The target, a carboxymuconolactone decarboxylase-like domain-containing protein from Pseudoalteromonas, had this sequence: MTRIKPVDPSTAEGKTKEVLDLAQKQFGDIPNAFKTLASSPAVLEAFLGLSNSLVKGLLTPTLREQIALSVAGKNNCDYCASAHTAIGGMLGLSKKEMALNLKSQSDEPRTQGILQFVNHIVDSRGQIYDMEFIRLKELHLSDAEISEVVAHTAMNIFTTYYHIIAQTEVDYPLVKAQSK

The starting design was an antibody Fv with these heavy-chain and light-chain variable domains: VH: QVQLQQSDAELVKPGASVKISCKASGYNFLRNFIHWAKQKPEQGLEWIGYIYFYDGKTKYNEKFKGKATLTADKSSSTAYMQLNSLTSEDSAVYFCKRALYDHWGQGTTLTVSS VL: DIQMTQSPASLSVSVGETVTITCRASENLDGFLAWYQQKQGKSPQLLVYAASILKDGVPSRFSGSGSGTQYSLKINSLQSEDFGSYYCQHEFDATLTFGGGTRLEIK

Co-folded model of the target and the binder:
């Protein structure tokens, strides 16, 4: 069923093995997402670099997952919805909250505003209105935090596009990104 | 490659406290989520609590609130569980495990004996 | 709190037989269910996660199934190395729950 064949980590060699070893060191696991990205070691390495830098940033792990869920729902990526629901659960996000995040909504007002911004970034390809930016400042986001929201949005556009195209096999409990 | 190395077995007197360690290696501790579990001889596994290394956030099984205190040291990538006011009911093997199903520590046997 | 009831509590079977162990939950687990094997004196070892996904390296005679509140682990053509204890586990919302365990003894 997959379009892009996943790499088997147990038989990987050369650069592919090196990058899969980096993923193991960074995440402690090699899910199907990384096995398919490893079909090009350069692609997996680029993702790991971006992710590793952003994990050191200002956004909380919880908000990072909520942004990921918003993009997964927006782009209808079931792999991404499933993976990020599992990770969000480890972080203590409720199933109800994460179902809202898939719709770019949240019970927490500040998060709600951030996810609406994420939704509009995807819809408009970054062409937001000035009032929308002012609203982010009213939510007390710094320029650095706004920059990180944009970067996380773009990273999740990349991963959602990739796993939709690759038809990556879901290796988490299945969550449909859009309930229809 | 991922390893969870627990501290050695402990023999302690009733009323004392003990601190059991779990050193995580082989992956980034900023992604490190550790659960603790208790297993009495010939009995099942019982969840104690969870700690996230990133911010020290904890969550406890209600049964173990006041008994167990979970902490983490980022610089050594080590999680700790302190058990207070020990009784013979606390004699068990204690495991740490990483979240996402896989990777358990080897277990630490605690014997509370007068 | 989620309650998980595992059955049977113990089972005595011969090599070559097929075994089914069940785990029933007090609420919908949404597939966040794992199965572990534990040998005496050792840490639990993962067999199945996400209800039905076999961990790499686990023999194909093991399989997991189920959804909602009811899940099963099946062992086809039991081997002598399969004796030990088996646990279902649910993990979600920074919370972890175990079934009561099943002791599998080989005749």
């Amino acid at each position: 069923m997959t379009r892009i064949k996943p790499v088997d980590p147990s038989t990987a060699e050369g650069k592919t093995k090196e990058v899969l070893d980096l993923a193991q060191k960074q995440f402690g696991d090699i899910p199907n997402a990384f096995k398919t990205l490893a079909s090009s070691p350069a692609v997996l390495e680029a993702f790991l670099g971006l992710s590793n830098s952003l994990v050191k940033g200002l956004l909380t792990p919880t908000l990072r997952e909520q942004i990921a869920l918003s993009v997964a729902g927006k782009n209808n990526c079931d792999y991404c919805a499933s993976a990020h629901t599992a990770i969000g659960g480890m972080l203590g996000l409720s199933k109800k909250e994460m179902a809202l995040n898939l719709k770019s909504q949240s019970d927490e007002p500040r998060t709600q505003g951030i996810l609406q911004f994420v939704n509009h970034i995807v819809d408009s390809r970054g062409q937001i209105y000035d009032m929308e930016f002012i609203r982010l400042k009213e939510l007390h986001l710094s320029d650095a935090e706004i920059s990180e929201v944009v970067a996380h949005t773009a990273m999740n556009i990349f991963t959602t596009y990739y796993h939709i195209i690759a038809q990556t096999e879901v290796d988490y409990p299945l969550v449909k990104a859009q309930s229809k | 490659q991922v390893q969870l190395q627990q501290s050695d077995a402990e023999l302690v007197k009733p009323g004392a406290s003990v601190k059991i360690s779990c050193k995580a290696s082989g992956y980034n501790f900023l992604r490190n989520f550790i659960h603790w579990a208790k297993q009495k001889p010939e009995q099942g596994l019982e969840w104690i609590g969870y700690i996230y290394f990133y911010d020290g956030k904890t969550k406890y099984n209600e049964k173990f609130k006041g008994k167990a205190t979970l902490t983490a040291d980022k610089s050594s990538s080590t999680a700790y569980m302190q058990l207070n006011s020990l009784t013979s009911e606390d004699s068990a093997v204690y495991f740490c495990k990483r979240a996402l199903y896989d990777h358990w520590g080897q277990g630490t046997t605690l014997t509370v004996s007068s | 709190d989620i309650q998980m009831t595992q059955s049977p509590a113990s089972l005595s079977v011969s090599v070559g037989e097929t075994v089914t162990i069940t785990c029933r939950a007090s609420e919908n687990l949404d597939g966040f269910l794992a199965w572990y094997q534990q040998k005496q004196g050792k840490s639990p070892q993962l067999l199945v996660y996400a209800a039905s996904i076999l961990k790499d390296g686990v023999p194909s005679r093991f399989s997991g199934s189920g959804s909602g509140t009811q899940y099963s682990l099946k062992i086809n053509s039991l081997q002598s190395e399969d004796f030990g204890s088996y646990y279902c586990q649910h993990e979600f919302d920074a919370t972890l729950t175990f079934g009561g365990g099943t002791r599998l003894e080989i005749k």

The site combined helices and loops. Heavy-chain CDR-H1 lay against the target's Lys25 to Gly28, while residues from all three heavy-chain CDRs gathered around target Met90 and Leu91 at the end of a helix. The light chain covered target Thr85 to Gly89, Lys95, Met98 and the loop from Asp171 to Pro173.

Residues are numbered sequentially along each chain, not by an antibody convention. Each variant was built on the best design so far, called the template, and compared with it. All structures and binding effects were computed rather than measured, and may be mistaken.

## Variant 1: heavy-chain R31N and light-chain F32Y

The predicted binding outcome for heavy-chain R31N with light-chain F32Y was a large loss. In CDR-H1, Arg31 had hydrogen-bonded to target Ser51 and the Gln26 backbone while resting against Gln26 and Phe27. The shorter asparagine made no lasting contact. In CDR-L1, tyrosine touched target Ala86 and Pro173 just as phenylalanine had.

The antibody also shifted, separating heavy-chain Tyr50 from the target's Met90 backbone and light-chain Phe92 from target Thr85. Lost reach at heavy-chain position 31 was a plausible cause, but the pair could not separate the two effects. The starting design remained the template.

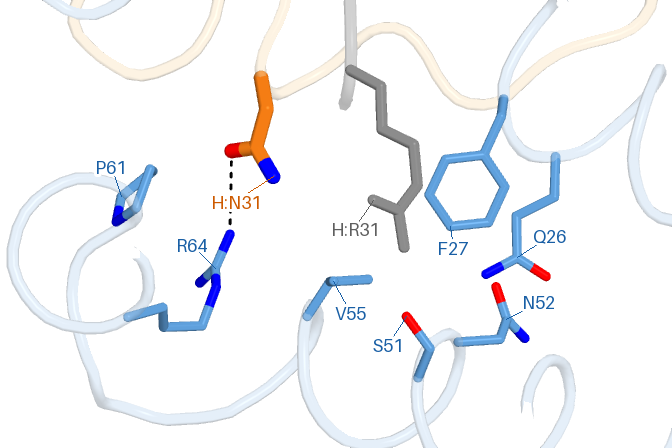
Heavy-chain R31N near target Gln26, Phe27 and Ser51, with the old side chain gray, the new one orange and target residues blue. These views use one predicted model apiece and draw its polar contacts as dashes; a bond that most other predictions lack is treated as absent in the text.

## Variant 2: light-chain G31D

With light-chain G31D introduced, the computed verdict for binding was severe impairment. This CDR-L1 glycine had only grazed target Pro173, and the variant yielded no reliable bound structure. Aspartate may have crowded the proline or strained a loop conformation that suited glycine, but the contacts could not settle the matter.

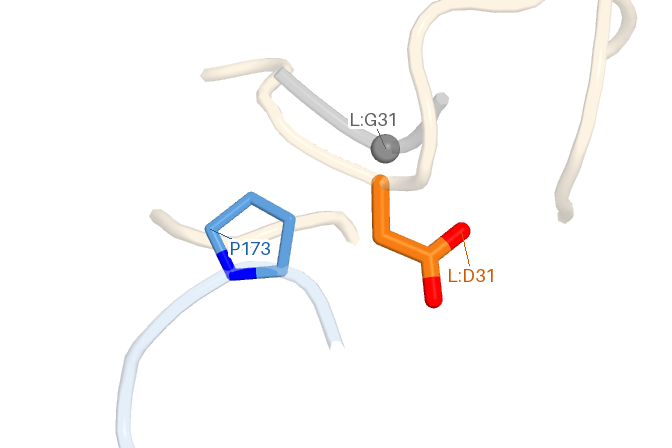
Light-chain G31D beside target Pro173, overlaid on the template's pose.

## Variant 3: heavy-chain F33P and Y52F

The modelled effect of heavy-chain F33P and Y52F on binding was strongly negative. Phe33 in CDR-H1 had covered target Met90 and Leu91, whereas proline reached only Met90. Tyr52 in CDR-H2 had touched target Pro61 and Leu91, whereas phenylalanine kept only Leu91.

Heavy-chain Asn32 now met target Met90, but the heavy-chain Tyr50 hydrogen bond and the contact of light-chain Phe92 with target Thr85 disappeared. Thinner coverage of this hydrophobic patch may have caused the loss, which could not be assigned to either substitution alone.

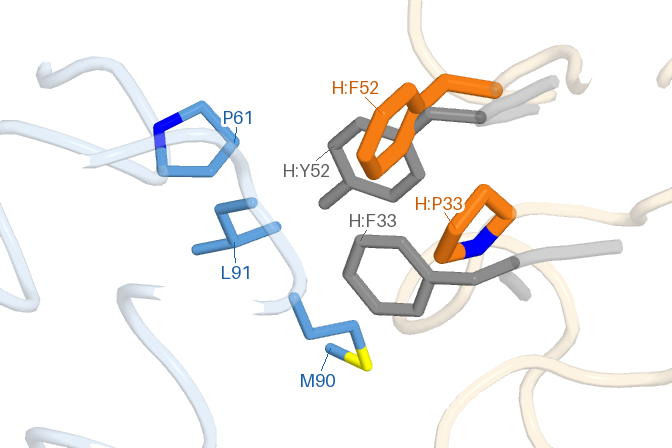
Heavy-chain F33P and Y52F with target Pro61, Met90 and Leu91.

## Variant 4: heavy-chain Y27R and light-chain G31D

Grafting heavy-chain Y27R and light-chain G31D onto the template greatly loosened its predicted grip. Tyr27 in CDR-H1 had lain against target Gly28, but the variant could not be placed on the target with confidence. Because G31D had done comparable harm alone, the result said little about exchanging this aromatic ring for a flexible, charged arginine.

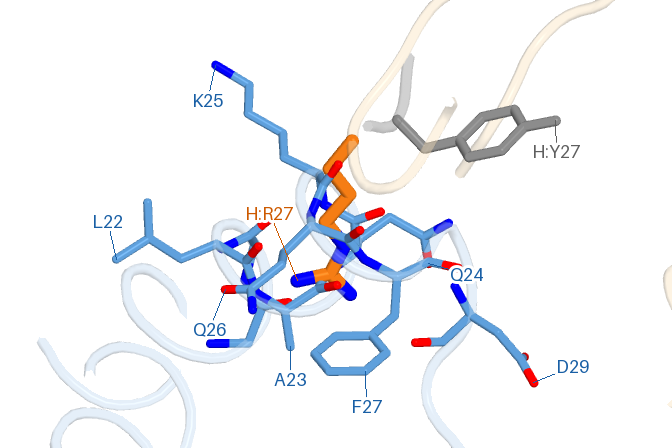
Heavy-chain Y27R near target Lys25, Gln26 and Phe27, overlaid on the template's pose.

## Variant 5: light-chain F32Y

For light-chain F32Y alone, the predicted outcome relative to the template was a large loss. Phenylalanine had sat against the nonpolar target residues Ala86 and Pro173, and with tyrosine no dependable binding arrangement emerged. An added hydroxyl can be costly if buried without a partner, although no structure established that here. This substitution could therefore have accounted for the loss in variant 1.

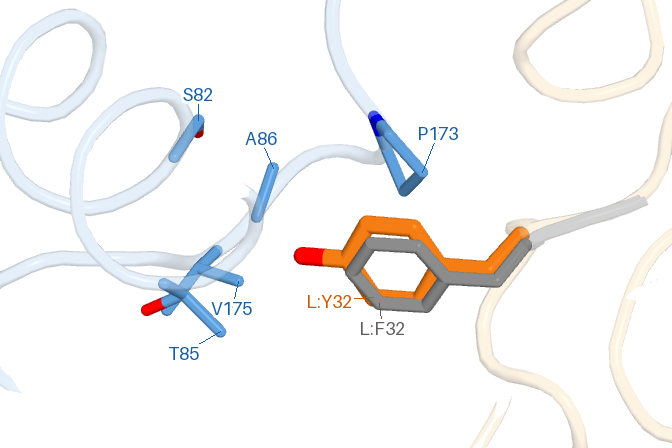
Light-chain F32Y near target Ala86 and Pro173, overlaid on the template's pose.

## Variant 6: heavy-chain Y54R

When heavy-chain Y54R was introduced, the modelled verdict was again severe impairment. Tyr54 in CDR-H2 had rested on target Pro61, while the arginine variant had no well-defined placement. Aromatic faces pair well with proline rings, and arginine probably made a poor replacement. Its charge may also have been unwelcome near target Arg64.

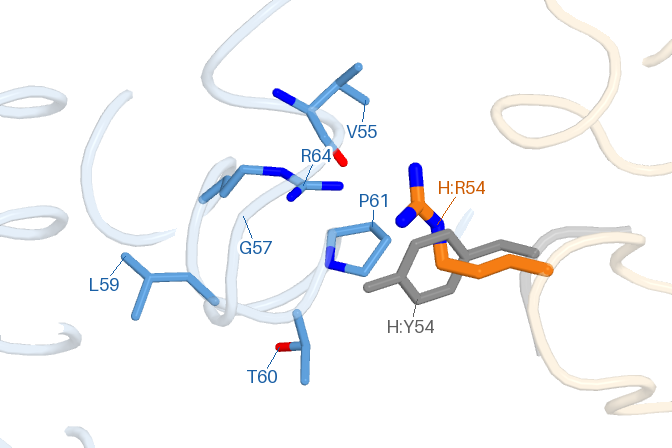
Heavy-chain Y54R near target Pro61 and Arg64, overlaid on the template's pose.

## Variant 7: heavy-chain R31G

The computed effect of heavy-chain R31G on binding was strongly negative. Glycine retained none of the arginine's contacts with target Gln26, Phe27 and Ser51. Heavy-chain His103 gained a hydrogen bond to the target's Gly28 backbone, while light-chain Phe92 left target Thr85. With the arginine now removed in isolation, the result suggested that this position needed a long side chain able to donate hydrogen bonds, consistent with asparagine's failure to make contact.

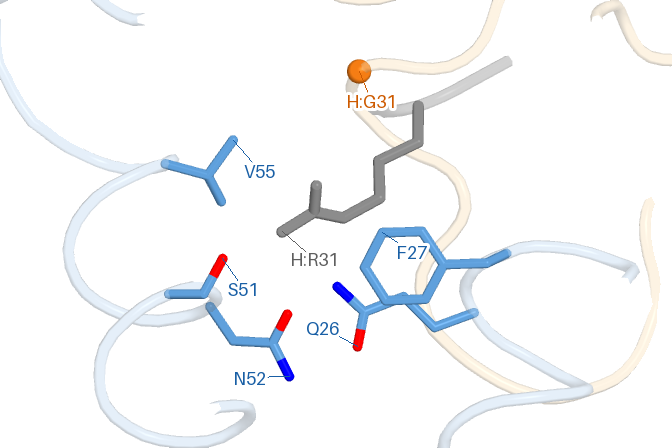
Heavy-chain R31G with target Gln26, Phe27 and Ser51.

## Variant 8: heavy-chain Y50V

Placing heavy-chain Y50V in the template was predicted to loosen its grip considerably. This CDR-H2 tyrosine had hydrogen-bonded to the backbone of target Met90, and the valine variant gave no trustworthy complex. Valine lacks both the hydroxyl and the ring, so the cost may have come from the missing bond, from poorer support of neighboring loops, or from both.

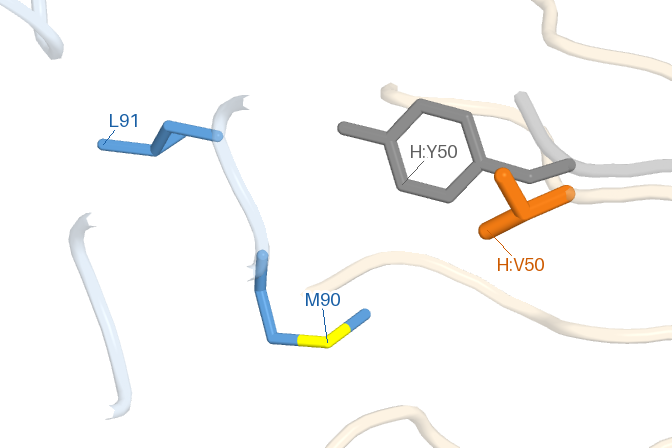
Heavy-chain Y50V near target Met90 and Leu91.

## Variant 9: heavy-chain N32Y and light-chain D93G

The predicted binding outcome for heavy-chain N32Y with light-chain D93G was a gain. Asn32 in CDR-H1 had made no persistent contact, but tyrosine lay against target Phe27 and Met90 and hydrogen-bonded to the Phe27 backbone. In CDR-L3, glycine kept the aspartate's hydrogen bond to target Gly89, which joined two backbones and needed no side chain.

Heavy-chain Asn28 gained a backbone hydrogen bond with target Gln26, and heavy-chain Arg31 now bonded to target Asn52 and touched Val55. In exchange, heavy-chain Tyr27 left target Gly28, and heavy-chain Phe33 and Tyr50 lost their contacts with target Met90. The Tyr50 bond was thus apparently dispensable in this setting.

A ring bridging two hydrophobic target residues offered an attractive explanation, but neither substitution was tested alone. Both were carried forward as the new template.

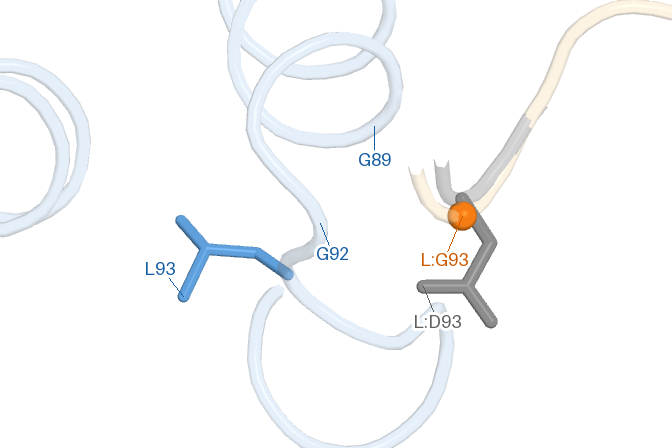
Light-chain D93G beside target Gly89, Gly92 and Leu93.

## Variant 10: light-chain F32Y

With light-chain F32Y introduced into the new template, the computed verdict was essentially no change. Tyrosine preserved the contacts with target Ala86 and Pro173, although light-chain Asn28 lost its backbone hydrogen bond to target Lys95. The contacts did not explain why a substitution so damaging in variant 5 was now tolerated. The hydroxyl had helped in neither background, and phenylalanine was retained.

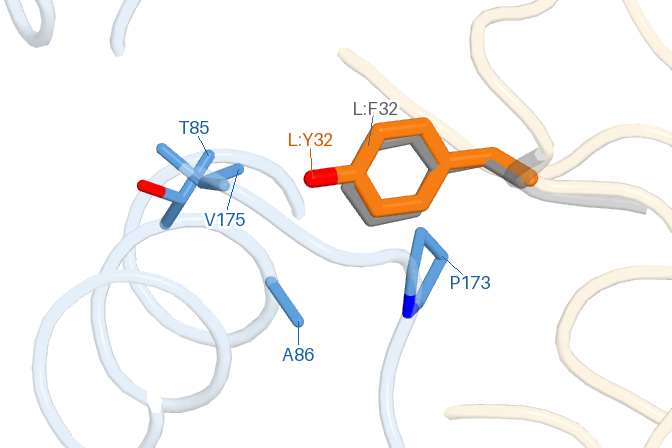
Light-chain F32Y with target Thr85, Ala86 and Pro173.

## Variant 11: light-chain D30K

The predicted effect of light-chain D30K on binding was strongly negative. Asp30 in CDR-L1 had formed a salt bridge with target Lys95. Lysine still touched that residue, but placed one positive charge beside another. Since the contact survived, the loss was most likely electrostatic.

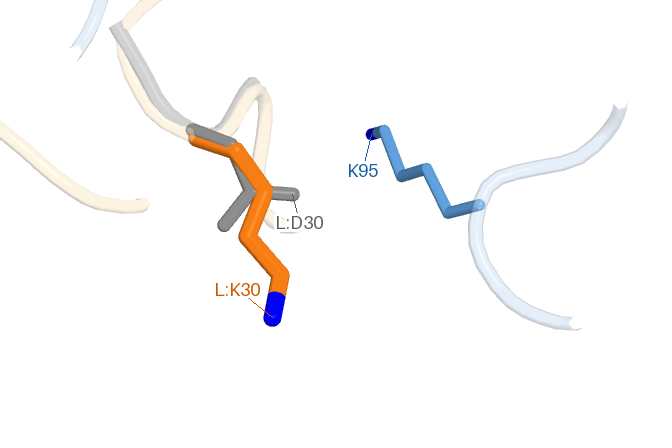
Light-chain D30K beside target Lys95.

## Variant 12: light-chain D56Q

Grafting light-chain D56Q onto the template left its modelled grip about the same. Asp56 in CDR-L2 had formed a salt bridge with target Lys35, whereas glutamine found no regular partner. Heavy-chain Asp102 also came close to the similarly charged target Asp29. The bridge evidently contributed little, perhaps because water competes well for exposed charges. The substitution was not kept.

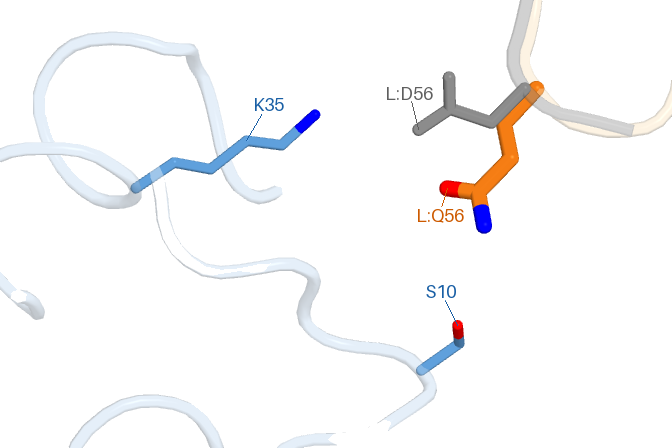
Light-chain D56Q with target Ser10 and Lys35.

## Variant 13: light-chain F92E and A94Y

The computed binding outcome for light-chain F92E with A94Y was a large loss. In CDR-L3, Phe92 had lain against target Gly89, Lys95 and Met98, and Ala94 had made a backbone hydrogen bond with Gly89. No convincing complex was obtained for the variant. Glutamate removed a broad nonpolar surface, and tyrosine added bulk where the backbones approached closely, so either could have been responsible.

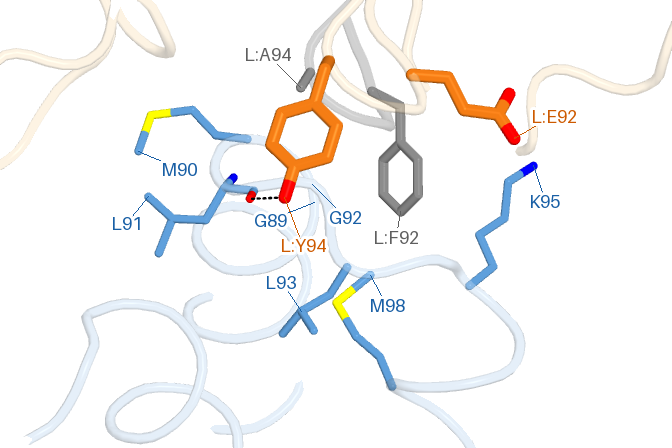
Light-chain F92E and A94Y near target Gly89, Lys95 and Met98.

## Variant 14: heavy-chain F33P

When heavy-chain F33P was introduced alone, the predicted verdict was improvement. In this template Phe33 had touched only target Leu91, whereas proline touched both Met90 and Leu91. Heavy-chain Tyr50 regained its hydrogen bond to the target's Met90 backbone, and light-chain Phe92 returned to target Thr85.

The compact ring may have let the helix settle more closely beside heavy-chain Tyr32. Variant 3 had lacked that tyrosine and light-chain Gly93, and had also carried Y52F, so either its background or its second substitution could explain the contrast. The proline was kept.

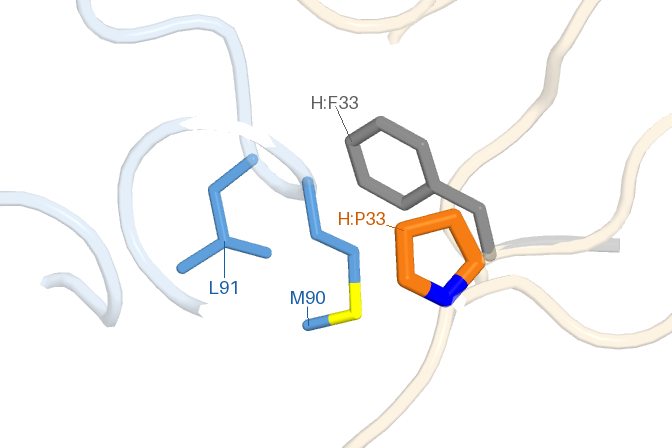
Heavy-chain F33P with target Met90 and Leu91.

## The resulting design and its site

The best design combined heavy-chain N32Y and F33P with light-chain D93G. It was predicted to bind far better than the starting design, with a confidently modelled interface.

Its sequences were: VH: QVQLQQSDAELVKPGASVKISCKASGYNFLRYPIHWAKQKPEQGLEWIGYIYFYDGKTKYNEKFKGKATLTADKSSSTAYMQLNSLTSEDSAVYFCKRALYDHWGQGTTLTVSS VL: DIQMTQSPASLSVSVGETVTITCRASENLDGFLAWYQQKQGKSPQLLVYAASILKDGVPSRFSGSGSGTQYSLKINSLQSEDFGSYYCQHEFGATLTFGGGTRLEIK

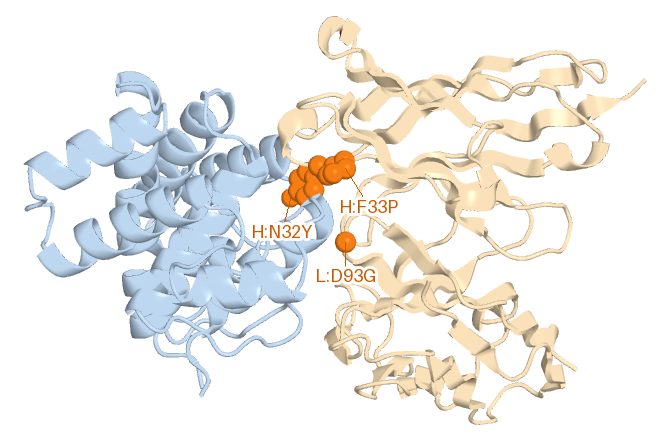
The final complex, with the target pale blue, the binder pale orange and side chains that differ from the start as orange spheres.

The predictions favored close nonpolar coverage of target Phe27, Met90 and Leu91, supported by hydrogen bonds to the target backbone. In the best design, this came from heavy-chain Tyr32, the compact Pro33, Tyr50 and Tyr52, with CDR-H3 Ala99 and Leu100 also against target Met90. Heavy-chain position 31 favored a long hydrogen-bond donor reaching target Gln26, Ser51 and Asn52, and heavy-chain position 54 favored an aromatic ring on target Pro61.

On the light chain, the predictions favored an acid at position 30 facing target Lys95, glycine at 31 and phenylalanine at 32. The best design also kept light-chain Phe92 against target Met98, with small residues at 93 and 94 bonding through their backbones to target Gly89. The salt bridge to target Lys35 appeared optional.

The changes to avoid were shortening heavy-chain Arg31, replacing heavy-chain Tyr50 with valine or Tyr54 with arginine, putting aspartate at light-chain position 31, facing target Lys95 with a positive charge, and combining an acid at light-chain position 92 with bulk at 94.